The target is a HIT-like protein from Pseudomonadota.

Target sequence: MAEYDNDNIFAKLLRGEIPAIRLYEDEHAVAIMDVMPQAPGHVLVIPRAPSRNLLDADPDVLAKTIPVVQKLARAVKAAFDADGVFVGQFNEAAAGQTVYHLHFHVVPRHEGIEMKRHSDGMEDMEVLKANAEKILTALKASP

Starting binder sequence: SKEEILKGIKEAAAEFLKVRKEVKESGSIEKRKEAVEHLAEIIEARMNFFGYLEPSDPLYEEAKEAMKIQKDVYLELSRPFNF

Backbone model:
Amino acid sequence: MAEYDNDNIFAKLLRGEIPAIRLYEDEHAVAIMDVMPQAPGHVLVIPRAPSRNLLDADPDVLAKTIPVVQKLARAVKAAFDADGVFVGQFNEAAAGQTVYHLHFHVVPRHEGIEMKRHSDGMEDMEVLKANAEKILTALKASP
Amino acid sequence: SKEEILKGIKEAAAEFLKVRKEVKESGSIEKRKEAVEHLAEIIEARMNFFGYLEPSDPLYEEAKEAMKIQKDVYLELSRPFNF
Repeated sequence: MAEYDNDNIFAKLLRGEIPAIRLYEDEHAVAIMDVMPQAPGHVLVIPRAPSRNLLDADPDVLAKTIPVVQKLARAVKAAFDADGVFVGQFNEAAAGQTVYHLHFHVVPRHEGIEMKRHSDGMEDMEVLKANAEKILTALKASP
Repeated sequence: SKEEILKGIKEAAAEFLKVRKEVKESGSIEKRKEAVEHLAEIIEARMNFFGYLEPSDPLYEEAKEAMKIQKDVYLELSRPFNF
């Protein structure tokens, strides 16, 4: 199994070296906007612990992270009046992993609307900021 | 600073064009896959930095053009080959 590389983009984001539109954070995880969203409201939940993916992650880290994934899933469903929410996580290149720091995709879904591929392009930053505000509002409404 | 943000975005755009040329000259699917992974981290970082610019900033349009170069190259290279 490959070693964790401290120079990956999510490690840099967690250290504050690269900015992100942050939606939620606690001592275990950070939630940010994905800049190449597969749907409006696509969020990433990123555990702070330096794991490559599920295969090397500490189970205690996972236990602390899943409630954050749940919180964001509920928020994006409400914020975008979504019919459902896709939650995904990839392990190694063969399964589609491109950044080797454990992270969870949280993507609102609507009936009859296909998810964009990651390669279908970048979202307008102003749209991302507006979508982030919708999610932040939904998070404030959550108990 | 905003000037440093623009400089970084423009340098990234030049890197994207260089990598596109190198991938095309190689004809290698493995090199294309490696390039896509490399470029994905760069464009994500540069897009987040671009978020500090407002449409009213004098540097905004130039930065947006350089981001478009990155987006266009990334889209072109990330289309999968058939195997």

All structures and binding outcomes described here are computed predictions, not experimental measurements.

## Variant 1: E44I

If E44I is made, the binder is predicted to bind the target far better. On the binder's second helix, E44 lies against target I9, F10 and V35, whereas isoleucine meets I9, V35 and M36. The gain probably comes from replacing a charge with a hydrocarbon side chain in nonpolar surroundings. Binder F83 also picks up a contact with target H118. This variant becomes the parent sequence, on which further swaps are made and judged.

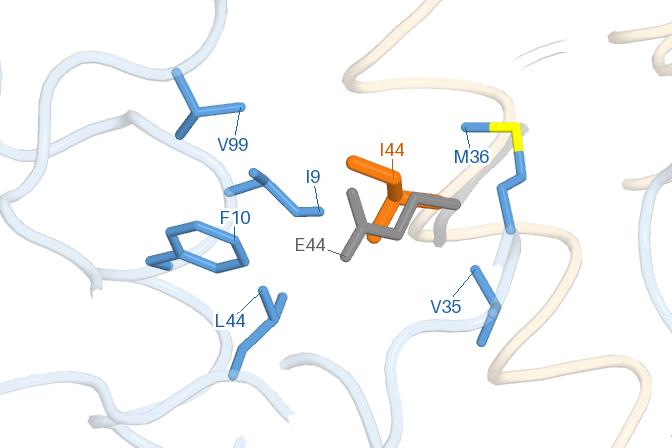
E44I beside target I9, F10, V35 and M36, with the old side chain in gray, the new one in orange and target residues in blue. Each close-up shows one of several predicted models, with close polar atoms joined by dashes; the text counts only contacts that most of the models share.

## Variant 2: P55R

For P55R, the predicted call is no real difference. Proline and arginine both rest against target E126 from a binder loop. Although arginine offers a complementary charge, no salt bridge appears, and the swap is not kept.

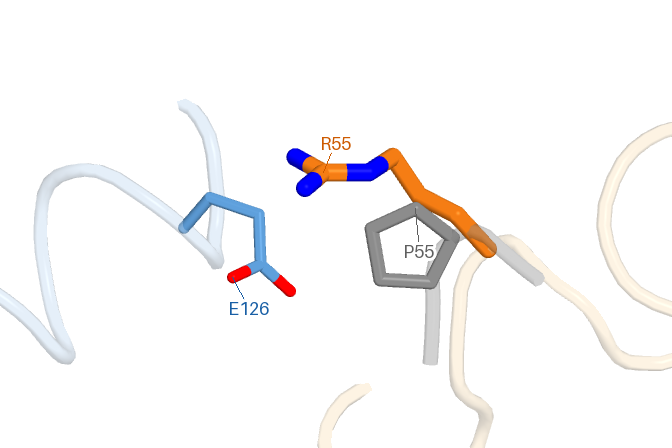
P55R beside target E126.

## Variant 3: I43W, F50M and Y52D

According to the prediction, the variant with I43W, F50M and Y52D binds far worse than the parent sequence. All three sit on the second helix. W43 retains target M36 and M122, and D52 retains target P19, but M50 gives up target M125. Binder N48 and F83 also lose target A20 and H118, respectively. Crowding by tryptophan or a charge against proline could be responsible, though neither is tested alone.

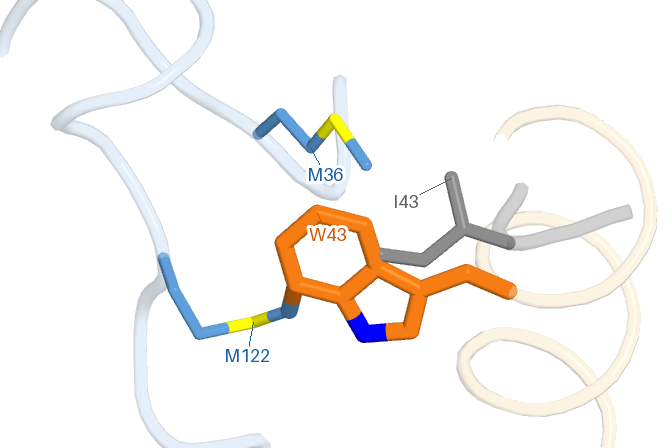
I43W beside target M36 and M122.

## Variant 4: M47Y

If M47Y is made, the binder is expected to bind better. Tyrosine keeps the contacts that methionine makes from the second helix with target V35, M122 and M125, and adds hydrogen bonds to the backbone of target E123 and M125. These bonds plausibly outweigh the contacts lost at binder F50, P55 and F83. Y47 joins the parent sequence.

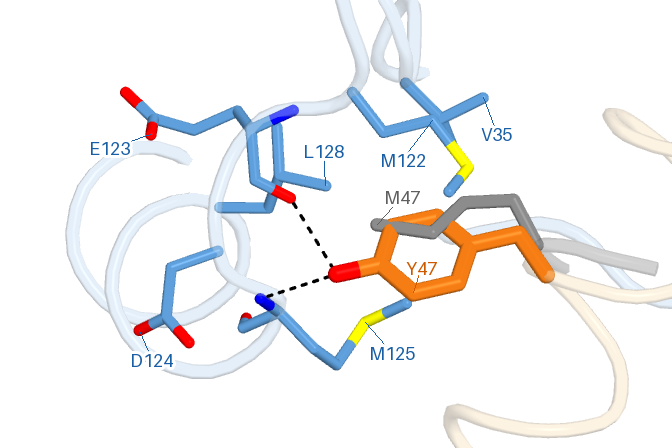
M47Y among target V35, M122, E123 and M125.

## Variant 5: S78Y

For S78Y, the computed call is worse binding. Serine on the third helix only grazes target S119, while tyrosine lies against both H118 and S119. Binder L75 gains target S119 too, but binder I44 loses target M36. The large ring may shift how the helices sit, and the swap is dropped.

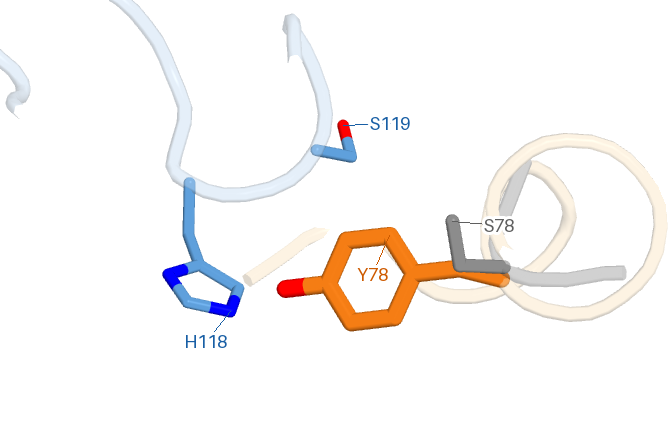
S78Y beside target H118 and S119.

## Variant 6: S78A

According to the prediction, the S78A variant binds about as well as the parent sequence. Alanine, like serine, just brushes target S119, suggesting that the hydroxyl contributes little. The parent sequence is unchanged.

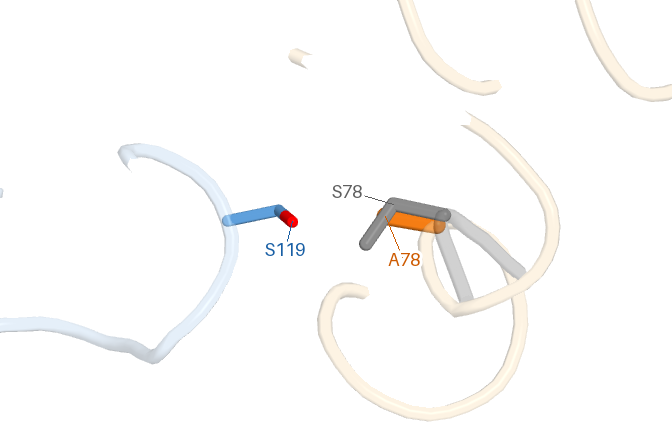
S78A beside target S119.

## Variant 7: Y47F

If Y47F is made, the binder is predicted to bind worse. Phenylalanine contacts target V35, M122, E123, M125 and L128, and binder F50 regains target M125, but both hydrogen bonds to the target backbone disappear. Because the swap removes only the hydroxyl, those bonds appear to be what makes an aromatic ring worthwhile here. Y47 stays.

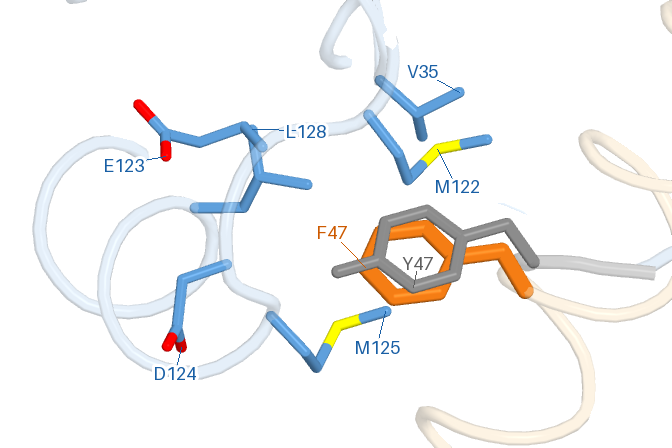
Y47F among target V35, M122, E123, M125 and L128.

## Variant 8: E41D, Y47I and N48I

For E41D, Y47I and N48I together, the predicted call is far worse binding. In the parent sequence, E41 touches target I9 and V99, N48 touches target P19 and A20, and Y47 bonds to the target backbone. The altered binder cannot be placed reliably, so its contacts offer no explanation. Isoleucine cannot reproduce tyrosine's hydrogen bonds, but any of these second-helix swaps may contribute.

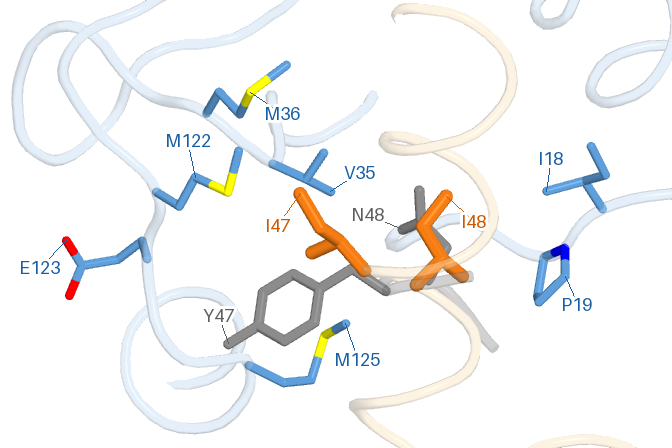
Y47I and N48I with target P19, V35, M122, E123 and M125.

## Variant 9: Y52L, S78A and F83T

According to the prediction, the variant with Y52L, S78A and F83T binds better than the parent sequence. L52 keeps tyrosine's contact with target P19, and A78 remains at the fringe of target S119. At the binder's C-terminus, F83 touches target T98 and shares a backbone hydrogen bond with H118, whereas T83 merely skims target R117. Binder F50 regains target M125.

These contacts do not clearly explain the gain. S78A is neutral alone, which points toward the other two swaps without separating them. All three are carried forward.

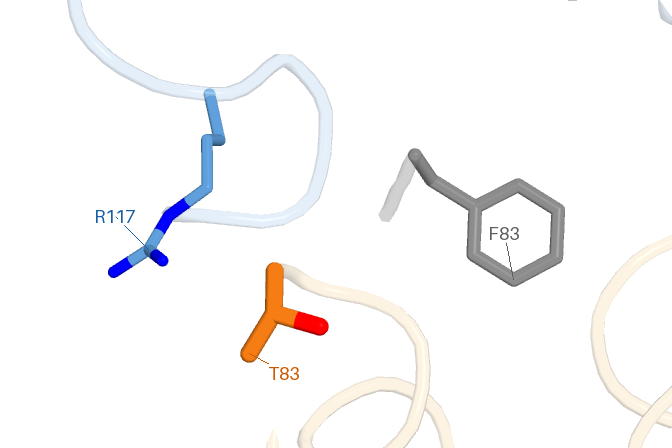
F83T near target R117, with the old binder laid onto the new pose.

## Variant 10: I44Y, F49K and F50D

If I44Y, F49K and F50D are made, the binder is expected to bind far worse. The original residues make nonpolar contacts along the second helix: I44 with target I9 and V35, F49 with target I18 and P19, and F50 with target M125. No dependable arrangement emerges for the variant. Two charges and a bulkier side chain probably suit this surface poorly, although their shares of the loss are unknown.

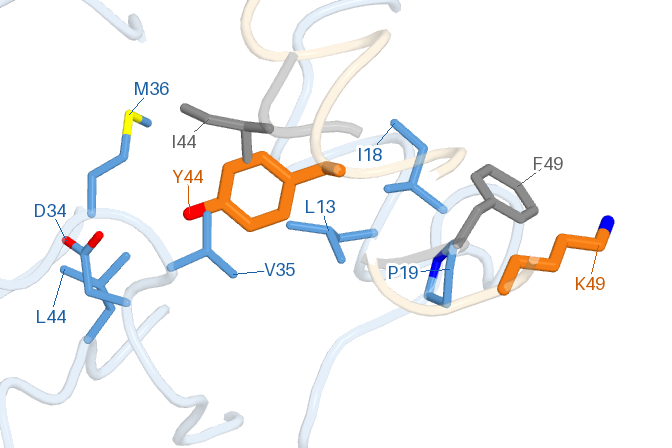
I44Y and F49K with target I18, P19, V35 and M36.

## Variant 11: Q70M, A78S and N82D

For Q70M, A78S and N82D, the computed call is essentially no change. On the third helix, position 70 has no lasting target contact as either residue, and S78 remains peripheral. In the binder's tail, N82 hydrogen-bonds to target R117 and S119, while D82 disengages. Those bonds therefore seem dispensable. The swaps are not retained.

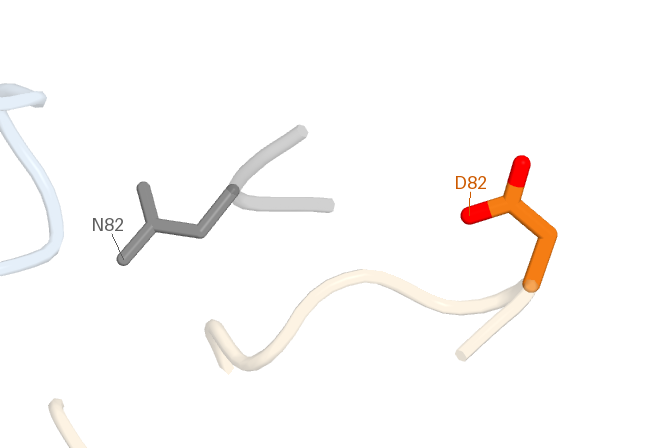
N82D, with the old binder laid onto the new pose and no target residue near enough to draw.

## Variant 12: N48L, F50Y and L75G

According to the prediction, the variant with N48L, F50Y and L75G binds worse than the parent sequence. L48 extends asparagine's contact with target P19 to I18 and V35, but Y50 loses target M125 and G75 loses target D120. Glycine may also destabilize the third helix. Any benefit from leucine is hidden within the combined loss.

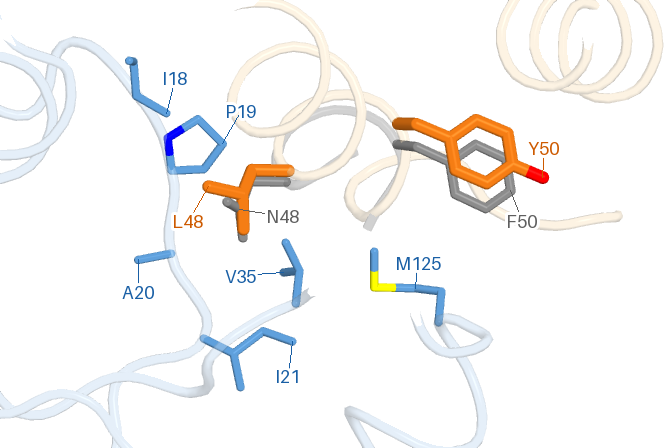
N48L and F50Y with target I18, P19, V35 and M125.

## Variant 13: Y47M, G51F and K68E

If Y47M, G51F and K68E are made, predicted binding is far worse. M47 keeps target V35 and M122 but forfeits tyrosine's hydrogen bonds. One helical turn along, F51 reaches target V35, M125 and L128, replacing glycine's backbone hydrogen bond to target K129. E68 just grazes target M122, where K68 has no stable contact. Variant 4 already ranks methionine below tyrosine, and the bulk of F51 may compound that cost.

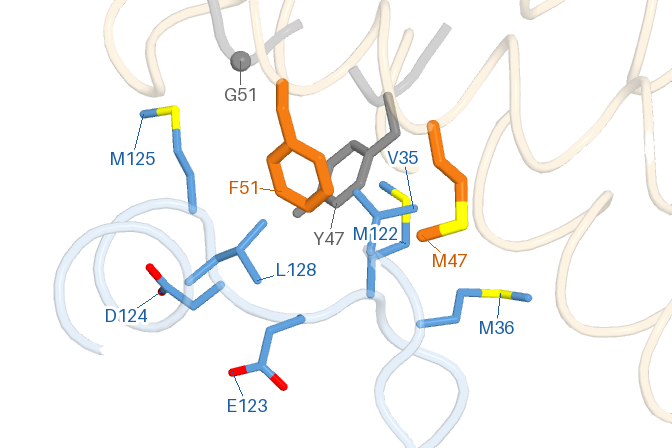
Y47M and G51F among target V35, M122, M125 and L128.

## Variant 14: E41I, A45Y and Y74S

For E41I, A45Y and Y74S, the modelled call is worse binding. I41 has only a glancing contact with target I9, on which glutamate rests, and Y45 meets target I18 as alanine does. On the third helix, S74 loses tyrosine's contacts with target M36 and S119. That loss is a plausible but unisolated cause, and a new hydrogen bond from binder K71 to the backbone of target M122 does not rescue the variant.

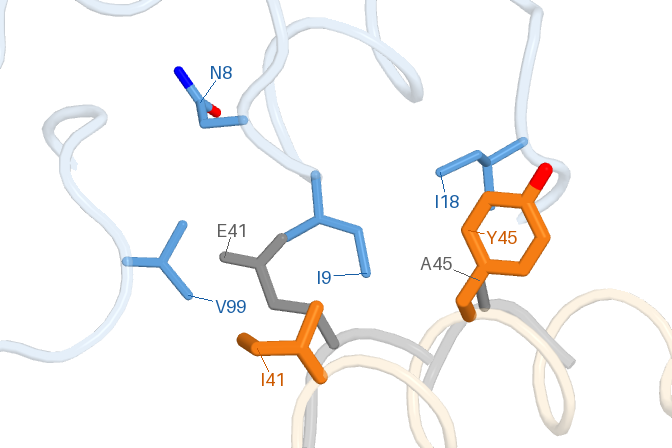
E41I and A45Y with target N8, I9, I18 and V99.

## Variant 15: Y47L

According to the prediction, the Y47L variant binds much like the parent sequence. Leucine lacks tyrosine's hydrogen bonds and leaves target M122 and M125, settling against V35 and M36. Meanwhile, binder L53 gains a backbone hydrogen bond to target K129, and binder P55 meets target E126, although binder E54 comes near that like charge. Different packing may thus compensate for the missing hydroxyl. The parent sequence keeps Y47.

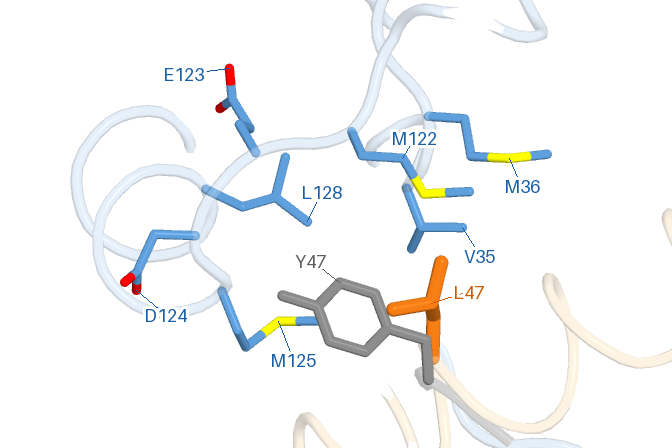
Y47L among target V35, M36, M122 and M125.

## Variant 16: P55H

If P55H is made, the binder is predicted to bind about equally well. Both loop residues only brush target E126. Binder L75 gains target G121 and binder F50 loses target M125, with no evident net effect, so proline stays.

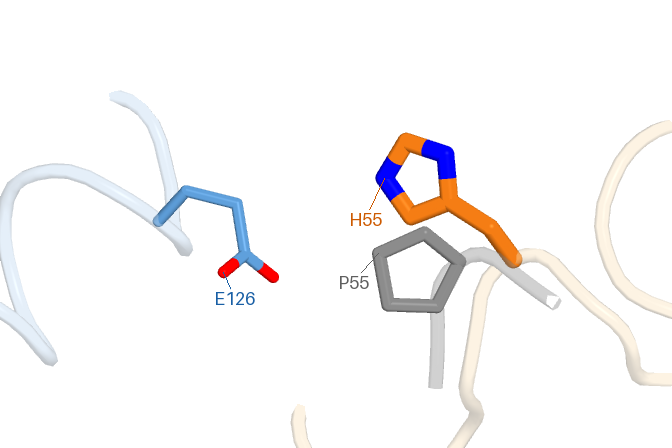
P55H beside target E126.

## Variant 17: N82T

For N82T, the predicted call is no appreciable difference. Threonine lies against target R117 and S119 without asparagine's hydrogen bonds. As with variant 11, this suggests that the tail's polar contacts add little, and the swap is not adopted.

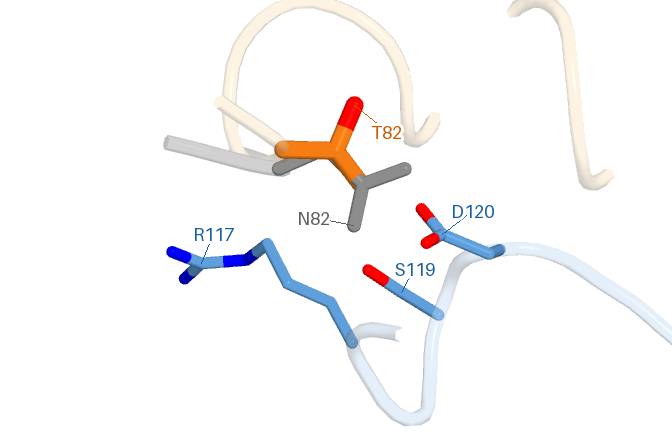
N82T beside target R117, S119 and D120.

## Variant 18: E41L, I44V and L75A

According to the prediction, the variant with E41L, I44V and L75A binds about as well as the parent sequence. V44 preserves isoleucine's contacts with target I9 and V35. L41 loosens the contact with target I9, and A75 trades target D120 for a faint touch on S119. A smaller branched side chain seems sufficient at position 44, at least in this combination. The parent sequence stands.

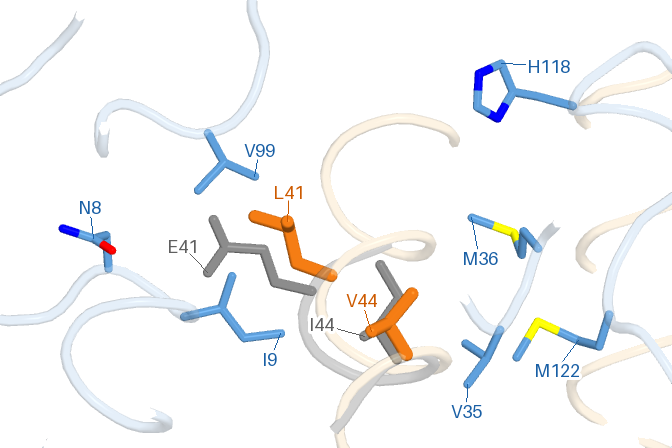
I44V and E41L with target I9, V35, M36 and V99.

## What the predictions favor

The best design overall is variant 9, which carries E44I, M47Y, Y52L, S78A and F83T. It is predicted to bind far better than the starting binder, and its interface is modelled with confidence.

Final binder sequence: SKEEILKGIKEAAAEFLKVRKEVKESGSIEKRKEAVEHLAEIIIARYNFFGLLEPSDPLYEEAKEAMKIQKDVYLELARPFNT

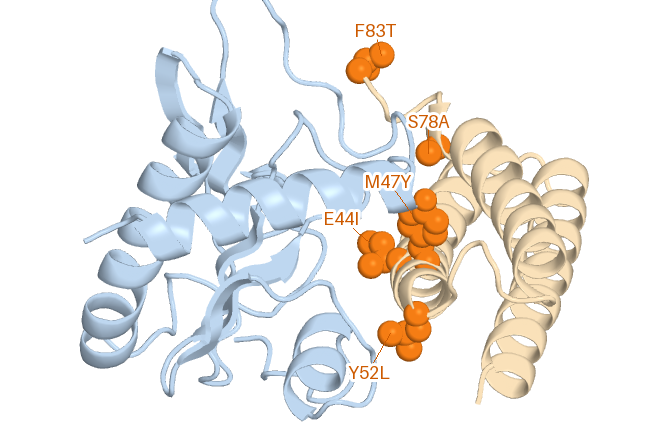
The final complex, with the target in pale blue, the binder in pale orange and side chains that differ from the start as orange spheres.

The predictions favor a largely nonpolar second helix, with the clearest evidence at binder positions 44 and 47. Position 44 suits a branched aliphatic residue against target I9 and V35. Position 47 suits tyrosine, which combines packing with hydrogen bonds to the target backbone. Leucine is comparable through different contacts, while phenylalanine and methionine fall short.

Around these positions, the favored binder places I43 on target M122, A45 and F49 on target I18, L52 on target P19, F50 on target M125 and Y74 on target M36, and keeps glycine at 51. These preferences are less certain because they rest on combined swaps. Binder positions 55 and 82 tolerate the alternatives tried, and 78 does best when small.

The predictions argue against glutamate at 44 and tyrosine at 78. More tentatively, they disfavor charges at 49, 50 and 52, large rings at 43, 44 and 51, and glycine at 75.